# Mutating a nanobody against an archaeal HAD family hydrolase

The target is an archaeal HAD family hydrolase: MGRIEVVSFDMEGTLVDPGFSNLIWEEDIPRLYAEQRGIGLGAARERVLGEYTEVGEDRPEWYDVDYWFRRLGLPGDWRELLERRRDACRAYPEARGVLERLRDRHVLIVTSNTIREFLEVQLGDLDEFFAHVFSAPSDFGEVKKSTGFYLRICRMTGTAPTAMAHVGDHPRFDYEAPRQLGIEAFLLSRSGKDEGDHVVQDLREFERRLEMLEDPADR

The starting nanobody, numbered sequentially along its chain, is: QVQLQESGGGLVQAGGSLRLSCAASGITFRNNIIAWYRQTPGKQRERIAIILARGYTNYVDSVKGRFTISRDDAKNTMYLQMNSLIPEDTAVYYCNLIHFGKYGVDEFWGRGTQVTVSS

Modelled complex:
């Protein structure tokens, strides 16, 4: 292997689009709420999304589907809801091809802010590429992918931070946090809005940037 | 109840080989991180080898090239092949499993097996 031994990927916005999660949180849960309360779907959606905003993404409860079922008074098993939406999972077009080429020279892992049950459904056929899948909330009870999260991953995998690369779409948690350890971090900006030396627009550009790290003459 | 049982330790002459085994019950190796540690008296345990799915392994420099970690998920057993042993390899060797469960991460240890390398 060259300098980079392990390549870490974010899940939503990087490998798969967020459609599956959006359907669960923004359509299905509101629909259950509407049915439970006997109100219209529009009113239910407004109320449920407002409840999400009141809690906010900085609290551990944000990820906790059991908490939301209790708070909203919803019946049934939310795991069955995830299974019914399995066909809504969509990998980005270039993801499989990039993973196929990278696995020959690198060990591939997933590092994500979502719970393991979501990851298991979203991975689908992509699961075969990864040596391990890490969930910040499910594995470590962490709100975000902090610098401490990446340090723990490096320790658990026996990988020096400078031998790891990471790509994801969040400036703080996929770029700034891993970079503090010397991880080769790339910010994925599919919109093209962000600019900078470590910004890539898709996973093919990320792959090309990794190749450049192993051949400095092409810089 | 999770139990890890090491076997294969013993006395060996320098330059010799040993193969350690770690059998798990109450839990499987699949989807978990599995490692060998060793400890000499008065020192902290040192992780010497780690294995993940898809053949990813990593070793500390002092054993790289001499030790090989492997796993047999069907037998729920992990192995450490130790070649070209030197007296500095004398230690208690422990099987370690980090379980990624529903409610977080749990760490399990075997009881350890003594390896003694004579000059």
């Amino acid at each position: 292997m060259g300098r980079i031994e392990v390549v870490s990927f974010d899940m939503e916005g990087t490998l798969v689009d967020p459609g599956f999660s959006n359907l669960i949180w923004e359509e299905d849960i509101p629909r259950l709420y509407a049915e439970q309360r006997g109100i219209g779907l529009g009113a239910a959606r407004e109320r449920v999304l407002g409840e999400y905003t009141e809690v906010g993404e900085d609290r551990p409860e944000w990820y906790d589907v059991d908490y939301w079922f209790r708070r909203l008074g919803l019946p049934g098993d939310w795991r069955e809801l995830l299974e019914r939406r399995r066909d809504a999972c969509r990998a980005y077009p270039e993801a499989r091809g990039v993973l196929e080429r990278l696995r020959d020279r690198h060990v591939l892992i997933v590092t994500s802010n979502t719970i393991r049950e979501f990851l298991e459904v979203q991975l689908g056929d992509l699961d075969e590429f990864f040596a391990h899948v890490f969930s910040a909330p499910s594995d470590f009870g962490e709100v975000k992918k902090s610098t401490g999260f990446y340090l723990r991953i490096c320790r658990m995998t026996g990988t020096a931070p400078t031998a790891m690369a990471h790509v994801g779409d969040h400036p703080r948690f996929d770029y700034e946090a891993p970079r503090q350890l010397g991880i080769e971090a790339f910010l994925l900006s599919r919109s093209g809005k962000d600019e900078g030396d470590h910004v890539v627009q898709d996973l093919r550009e990320f792959e090309r940037r990794l190749e450049m790290l192993e051949d400095p003459a092409d810089r | 109840q999770v139990q890890l049982q090491e076997s294969g330790g013993g006395l060996v002459q320098a330059g010799g080989s040993l193969r350690l085994s770690c059998a798990a019950s109450g839990i499987t190796f699949r989807n978990n991180i599995i490692a060998w540690y060793r400890q000499t008296p008065g020192k902290q345990r040192e992780r010497i080898a780690i294995i993940l799915a898809r053949g990813y392994t990593n070793y500390v420099d002092s054993v790289k090239g001499r030790f090989t970690i492997s796993r047999d998920d069907a037998k729920n057993t992990m192995y450490l092949q130790m070649n070209s042993l030197i007296p500095e390899d004398t230690a208690v060797y422990y099987c370690n499993l980090i379980h990624f469960g529903k409610y977080g991460v749990d760490e399990f240890w075997g009881r350890g097996t003594q390896v003694t390398v004579s000059s």

All structures and binding effects here are computed predictions, not laboratory measurements.

1. Would the binder mutations p.Ala53Ser and p.Arg54Lys, in CDR2, disrupt binding? Yes, predicted binding weakens, so the starting design remains the parent sequence. Ser53 gains hydrogen bonds to target Ala131 and His132, and Lys54 trades target Glu128 for a salt bridge with Asp127. However, binder Tyr56 loses its hold on target Thr157 and Thr159, which may outweigh those gains.

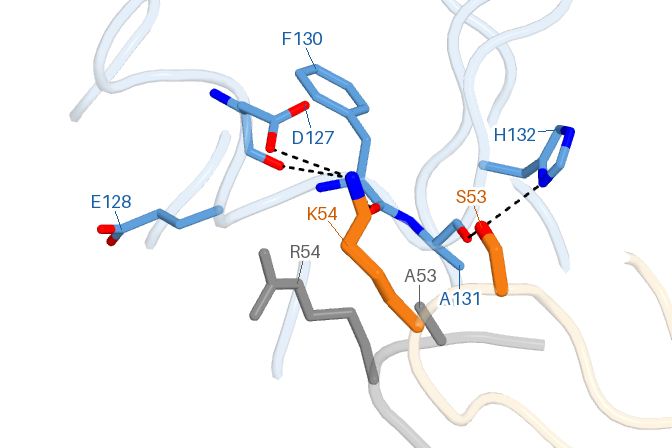
Mutations p.Arg54Lys and p.Ala53Ser, with old side chains gray, new ones orange, and target Asp127, Glu128, Ala131 and His132 blue. In every panel, a dashed line is a polar contact in that particular model; the discussion ignores those that don't recur across predictions.

2. What is the verdict on p.Ala53Ser and p.Arg54Lys together with p.Tyr56Gly: tighter, looser or the same? Far tighter, by prediction, and this becomes the parent sequence. Ser53 again bonds to target Ala131 and His132, while Lys54 pairs with Asp127 and bonds to the target backbone at Asp127, Phe130 and Ala131. Gly56 gives up tyrosine's packing against target Val6, Val107 and Thr157, yet it alone separates this mutant from the first. Removing the ring plausibly lets the loop settle into its new bonds.

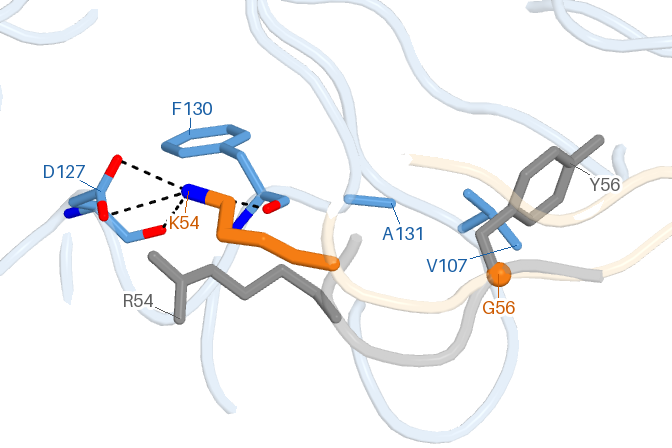
Mutations p.Arg54Lys and p.Tyr56Gly near target Val107, Asp127 and Ala131, with the old binder overlaid on the new pose.

3. Do p.Asn31Gly and p.Thr57Ala improve the fit to the target? Yes, modelled binding improves, and both are kept. Binder position 31, in CDR1, only grazes target His132 before and after, and position 57, in CDR2, makes no lasting contact. Elsewhere, binder Leu52 gains packing against target His132, while binder Ile50 and Phe100 lose some of theirs. These contacts don't readily explain the gain.

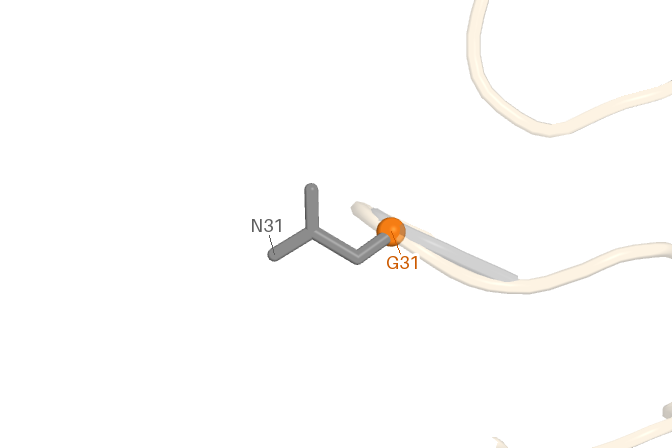
Mutation p.Asn31Gly, with no target residue near enough to draw.

4. Say we put p.Gly31Met, p.Lys54Leu and p.Gly56Asn into the binder: gain, loss or no real change? A large predicted loss, and the parent sequence stays. The mutant cannot be placed reliably on the target. Leucine cannot reproduce lysine's salt bridge to target Asp127, though replacing either glycine might also hurt.

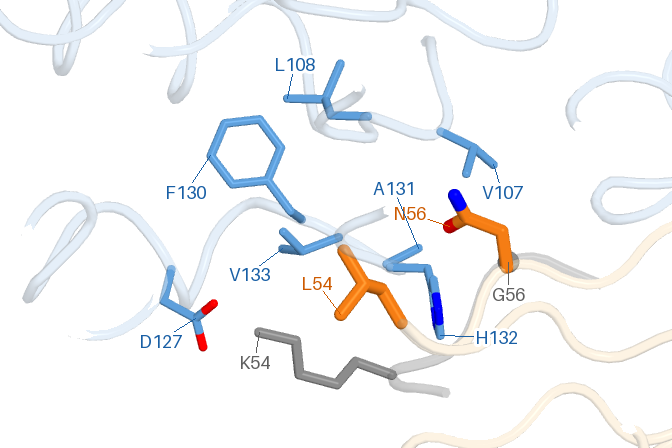
Mutations p.Lys54Leu and p.Gly56Asn, overlaid on the parent pose near target Val107, Asp127 and Ala131.

5. Does binding get worse or better with the reversions p.Ser53Ala and p.Lys54Arg? Much worse, the prediction says, so neither is kept. Ala53 retains a backbone bond to target Ala131 but loses serine's other bonds to Ala131 and His132. Arg54 preserves the salt bridge to target Asp127 but drops the bond to Phe130. Positive charge alone thus seems insufficient, although the effects of the two reversions can't be separated.

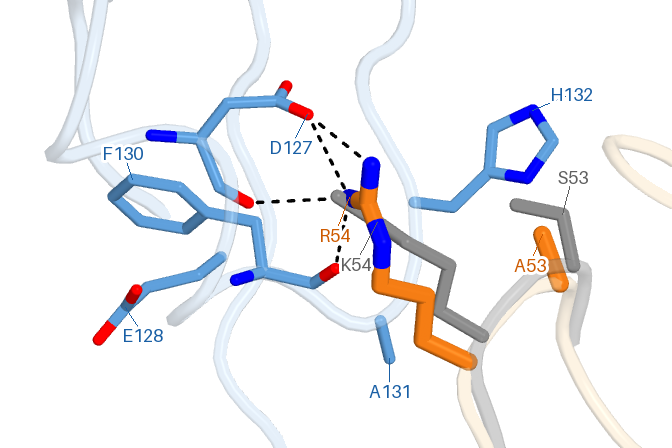
Mutations p.Lys54Arg and p.Ser53Ala beside target Asp127, Phe130, Ala131 and His132.

6. Would p.Gly55Asp in CDR2 and p.Phe100Leu in CDR3 disrupt binding? Yes, computed binding falls sharply, and both are discarded. The binder sits differently, and Asp55 loses glycine's light touch on target Ala131. Leu100 still meets target His132 and Phe134 but exchanges Asp139 for Met156. Losing either the aromatic ring or glycine's flexibility could be responsible.

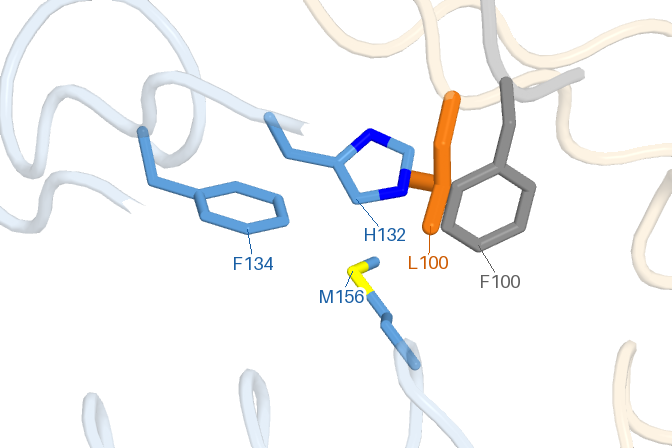
Mutation p.Phe100Leu beside target His132, Phe134 and Met156, with the old binder overlaid on the new pose.

7. Tighter, looser or the same with p.Ile33Phe, p.Leu52Thr and p.Asn58His? Far looser in the prediction, so the parent sequence stands. In the parent, Ile33 rests against target His132 and Phe134, Leu52 against target Ala131, His132 and Thr157, and Asn58 bonds to the backbone of target Gly158. No dependable pose emerges for the mutant, so crowding by the rings or lost hydrophobic packing are only possibilities.

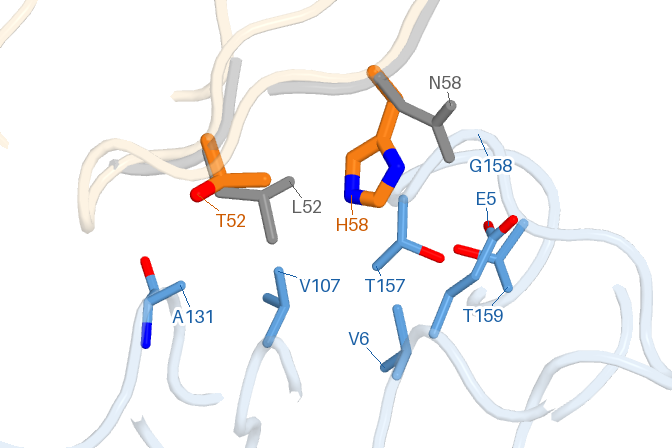
Mutations p.Asn58His and p.Leu52Thr, overlaid on the parent pose near target Ala131, Thr157 and Gly158.

8. Do p.Leu52Met, p.Phe100Asn and p.Gly104Leu improve complementarity? No, predicted binding worsens greatly, and none is retained. Met52 keeps leucine's partners and adds target Val107, while Leu104 only brushes target Asp139. Small, polar Asn100 loses phenylalanine's packing against target His132, Phe134 and Asp139, and binder Ile98 and Val105 lose contacts too. A loosened CDR3 is a likely cause.

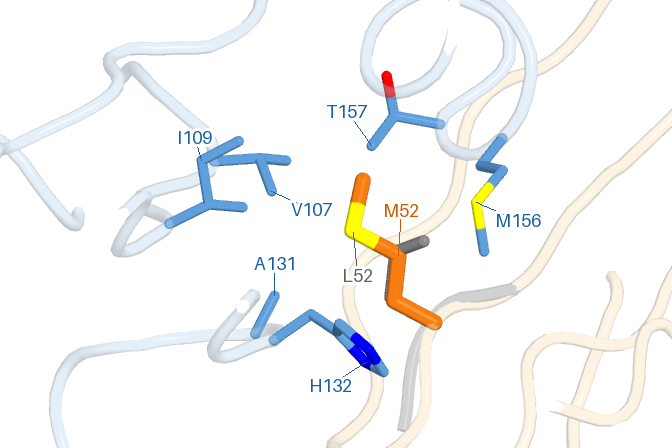
Mutation p.Leu52Met among target Val107, Ala131, His132 and Thr157.

9. Suppose the binder carries p.Ser53Phe and p.Lys54Tyr: gain, loss or no real change? A heavy computed loss, leaving the parent sequence in place. The mutant's position is uncertain, but these bulky rings probably fit poorly where serine and lysine bond to the target backbone, and neither can pair with the charge on target Asp127.

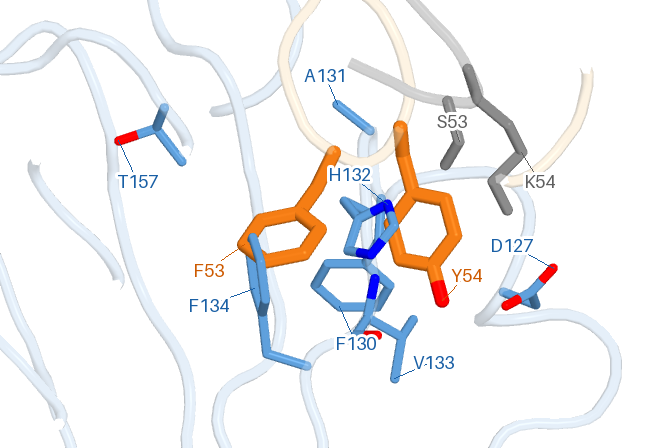
Mutations p.Lys54Tyr and p.Ser53Phe, overlaid on the parent pose near target Asp127, Ala131 and His132.

10. Can you tell whether binding gets worse or better with p.Gly31Asp, p.Ile33Leu and p.Phe100Tyr? It is expected to get much worse, and the mutant is dropped. Binder Ile33 and Phe100 share the target's His132 and Phe134 patch, which may be sensitive to altered branching or an added hydroxyl. Without a trustworthy pose, the new charge at binder position 31 is equally suspect.

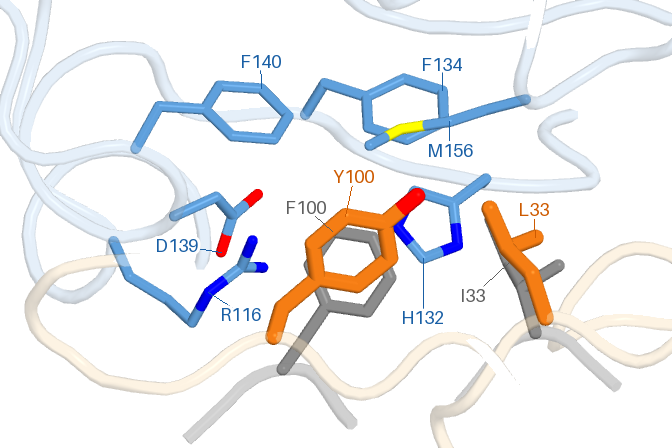
Mutations p.Phe100Tyr and p.Ile33Leu beside target His132, Phe134, Asp139 and Met156.

11. Would p.Lys54Trp, p.Gly55Trp and p.Asn58Tyr disrupt binding? Yes, severely in the prediction, so none carries forward. The mutations remove the lysine that pairs with target Asp127 and the asparagine that bonds to target Gly158. Three large rings may also overfill this part of CDR2, though there is no reliable structure to confirm it.

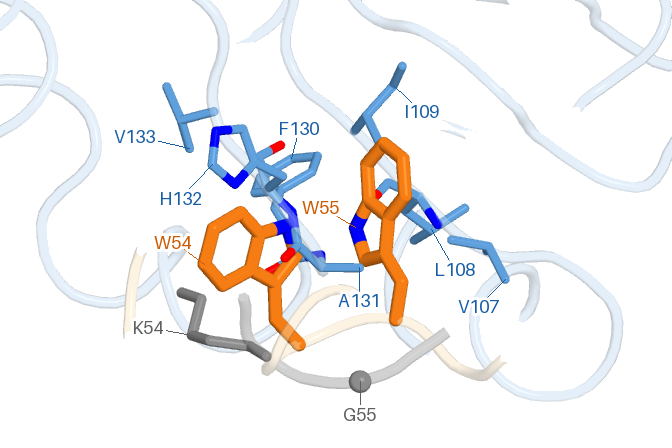
Mutations p.Lys54Trp and p.Gly55Trp, overlaid on the parent pose near target Val107, Phe130 and Ala131.

12. Your verdict on p.Gly31Lys, p.Ile50Tyr and p.Phe100Tyr: tighter, looser or the same? Much looser, as modelled, and the parent sequence holds. Binder Ile50 lightly touches the target from Arg155 to Gly158, where tyrosine may be too large. Tyr100 appears in a second poor mutant, but with other mutations present and the pose unresolved, it cannot be singled out.

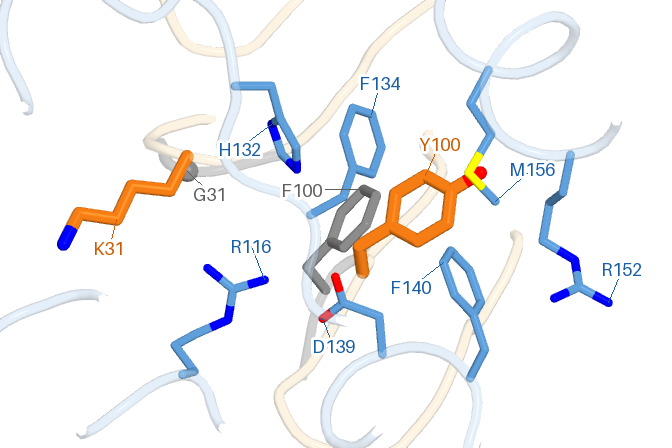
Mutations p.Phe100Tyr and p.Gly31Lys, overlaid on the parent pose near target His132, Phe134 and Asp139.

13. Do p.Ser53Thr, p.Gly55Phe and p.Gly104Lys make the surfaces fit better? No, computed binding is far worse, and they are set aside. Threonine keeps a hydroxyl but adds a methyl where serine bonds to target Ala131 and His132. Both glycines only skim the target and may matter for loop shape instead. The mutant's own contacts are too uncertain to settle this.

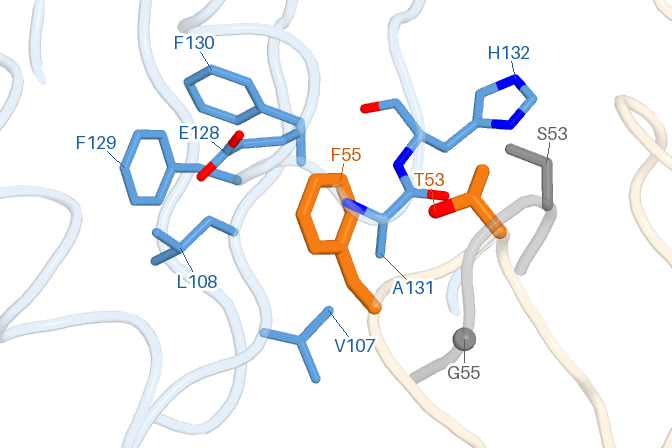
Mutations p.Gly55Phe and p.Ser53Thr, overlaid on the parent pose near target Val107, Ala131 and His132.

14. Say we introduce p.Ser53Ile and p.Lys54Leu: gain, loss or no real change? A steep predicted loss, so the parent sequence is unchanged. No convincing pose is found. Neither side chain can form hydrogen bonds or a salt bridge, so the polar network with target Asp127, Phe130, Ala131 and His132 presumably suffers.

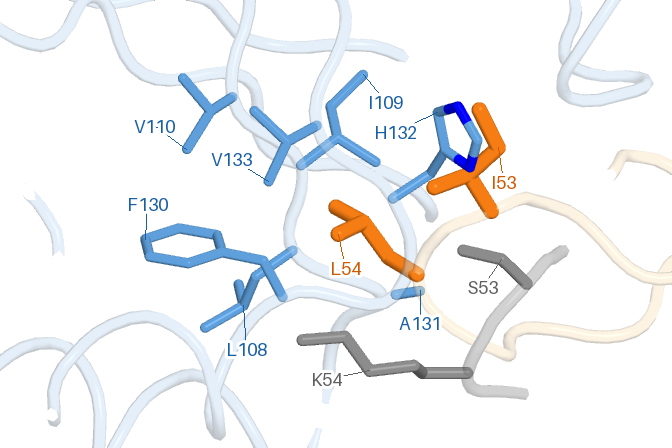
Mutations p.Lys54Leu and p.Ser53Ile, overlaid on the parent pose near target Phe130, Ala131 and His132.

15. Is binding worse or better with p.Ser53Tyr and p.Lys54Ile? Far worse, by prediction, and neither is adopted. Again the binder has no well-defined placement. Tyrosine's hydroxyl probably reaches too far to replace serine's near target Ala131, and isoleucine offers target Asp127 no opposite charge.

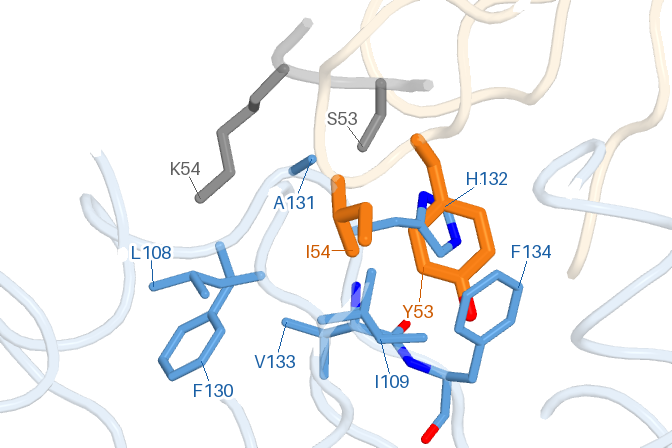
Mutations p.Lys54Ile and p.Ser53Tyr, overlaid on the parent pose near target Phe130, Ala131 and His132.

16. Would p.Ile50Leu in CDR2 and p.Ile98Leu in CDR3 disrupt binding? No, they enhance predicted binding, and both are kept. Leu50 nestles against target Thr157, which isoleucine only grazes, and Leu98 maintains the contact with target Met156. Binder Asn58 and Gly104 gain bonds to the target backbone at Thr157 and Ser138 respectively, although binder Leu52 and Val105 lose some packing. Moving the side-chain branch outward may improve the fit, but neither mutation is tested alone.

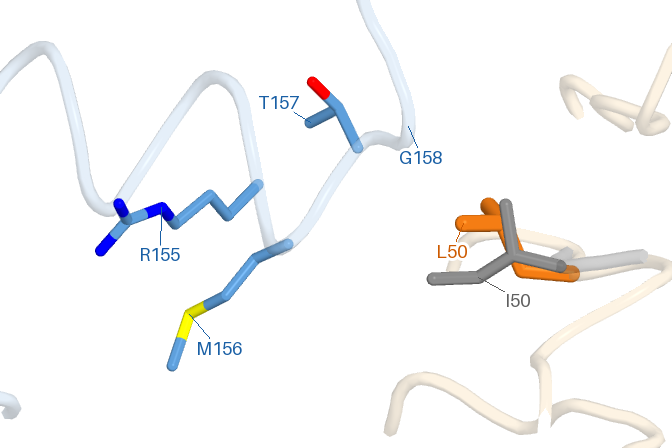
Mutation p.Ile50Leu beside target Arg155, Met156, Thr157 and Gly158.

The best design overall is mutant 16, which carries p.Asn31Gly, p.Ile50Leu, p.Ala53Ser, p.Arg54Lys, p.Tyr56Gly, p.Thr57Ala and p.Ile98Leu. It has a confidently modelled interface and is predicted to bind far better than the starting nanobody.

Its sequence is: QVQLQESGGGLVQAGGSLRLSCAASGITFRGNIIAWYRQTPGKQRERIALILSKGGANYVDSVKGRFTISRDDAKNTMYLQMNSLIPEDTAVYYCNLLHFGKYGVDEFWGRGTQVTVSS

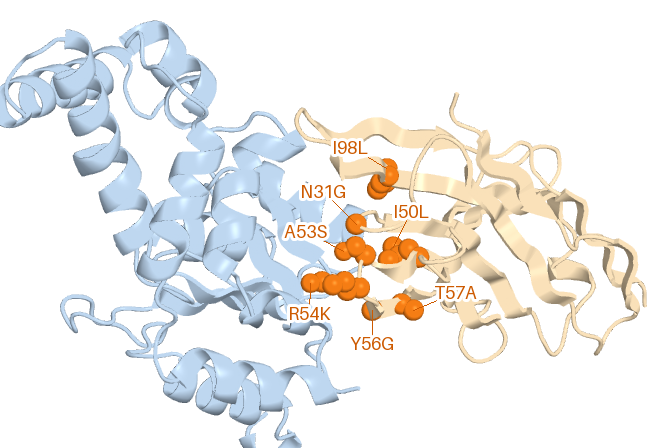
The whole final complex, with the target pale blue, the binder pale orange, and side chains that differ from the start as orange spheres.

For this target, the predictions favor a polar CDR2 anchor: Ser53 bonding to target Ala131 and His132, and Lys54 engaging target Asp127 and the nearby backbone. That pair helps with glycine at binder position 56 and hurts with tyrosine there.

They also favor moderately sized hydrophobic side chains around the anchor. Binder Ile33 and aromatic Phe100 cover target His132 and Phe134, while leucines at binder positions 50, 52 and 98 cover target Met156 and Thr157 between them. Binder Arg47, Asn58 and Gly104 add hydrogen bonds to the target backbone.

The predictions argue against hydrophobic or aromatic replacements at binder positions 53 and 54. Replacing binder Gly31, Ile33, Leu52, Gly55, Asn58, Phe100 or Gly104 also looks risky, though that evidence comes entirely from mutants with several changes at once.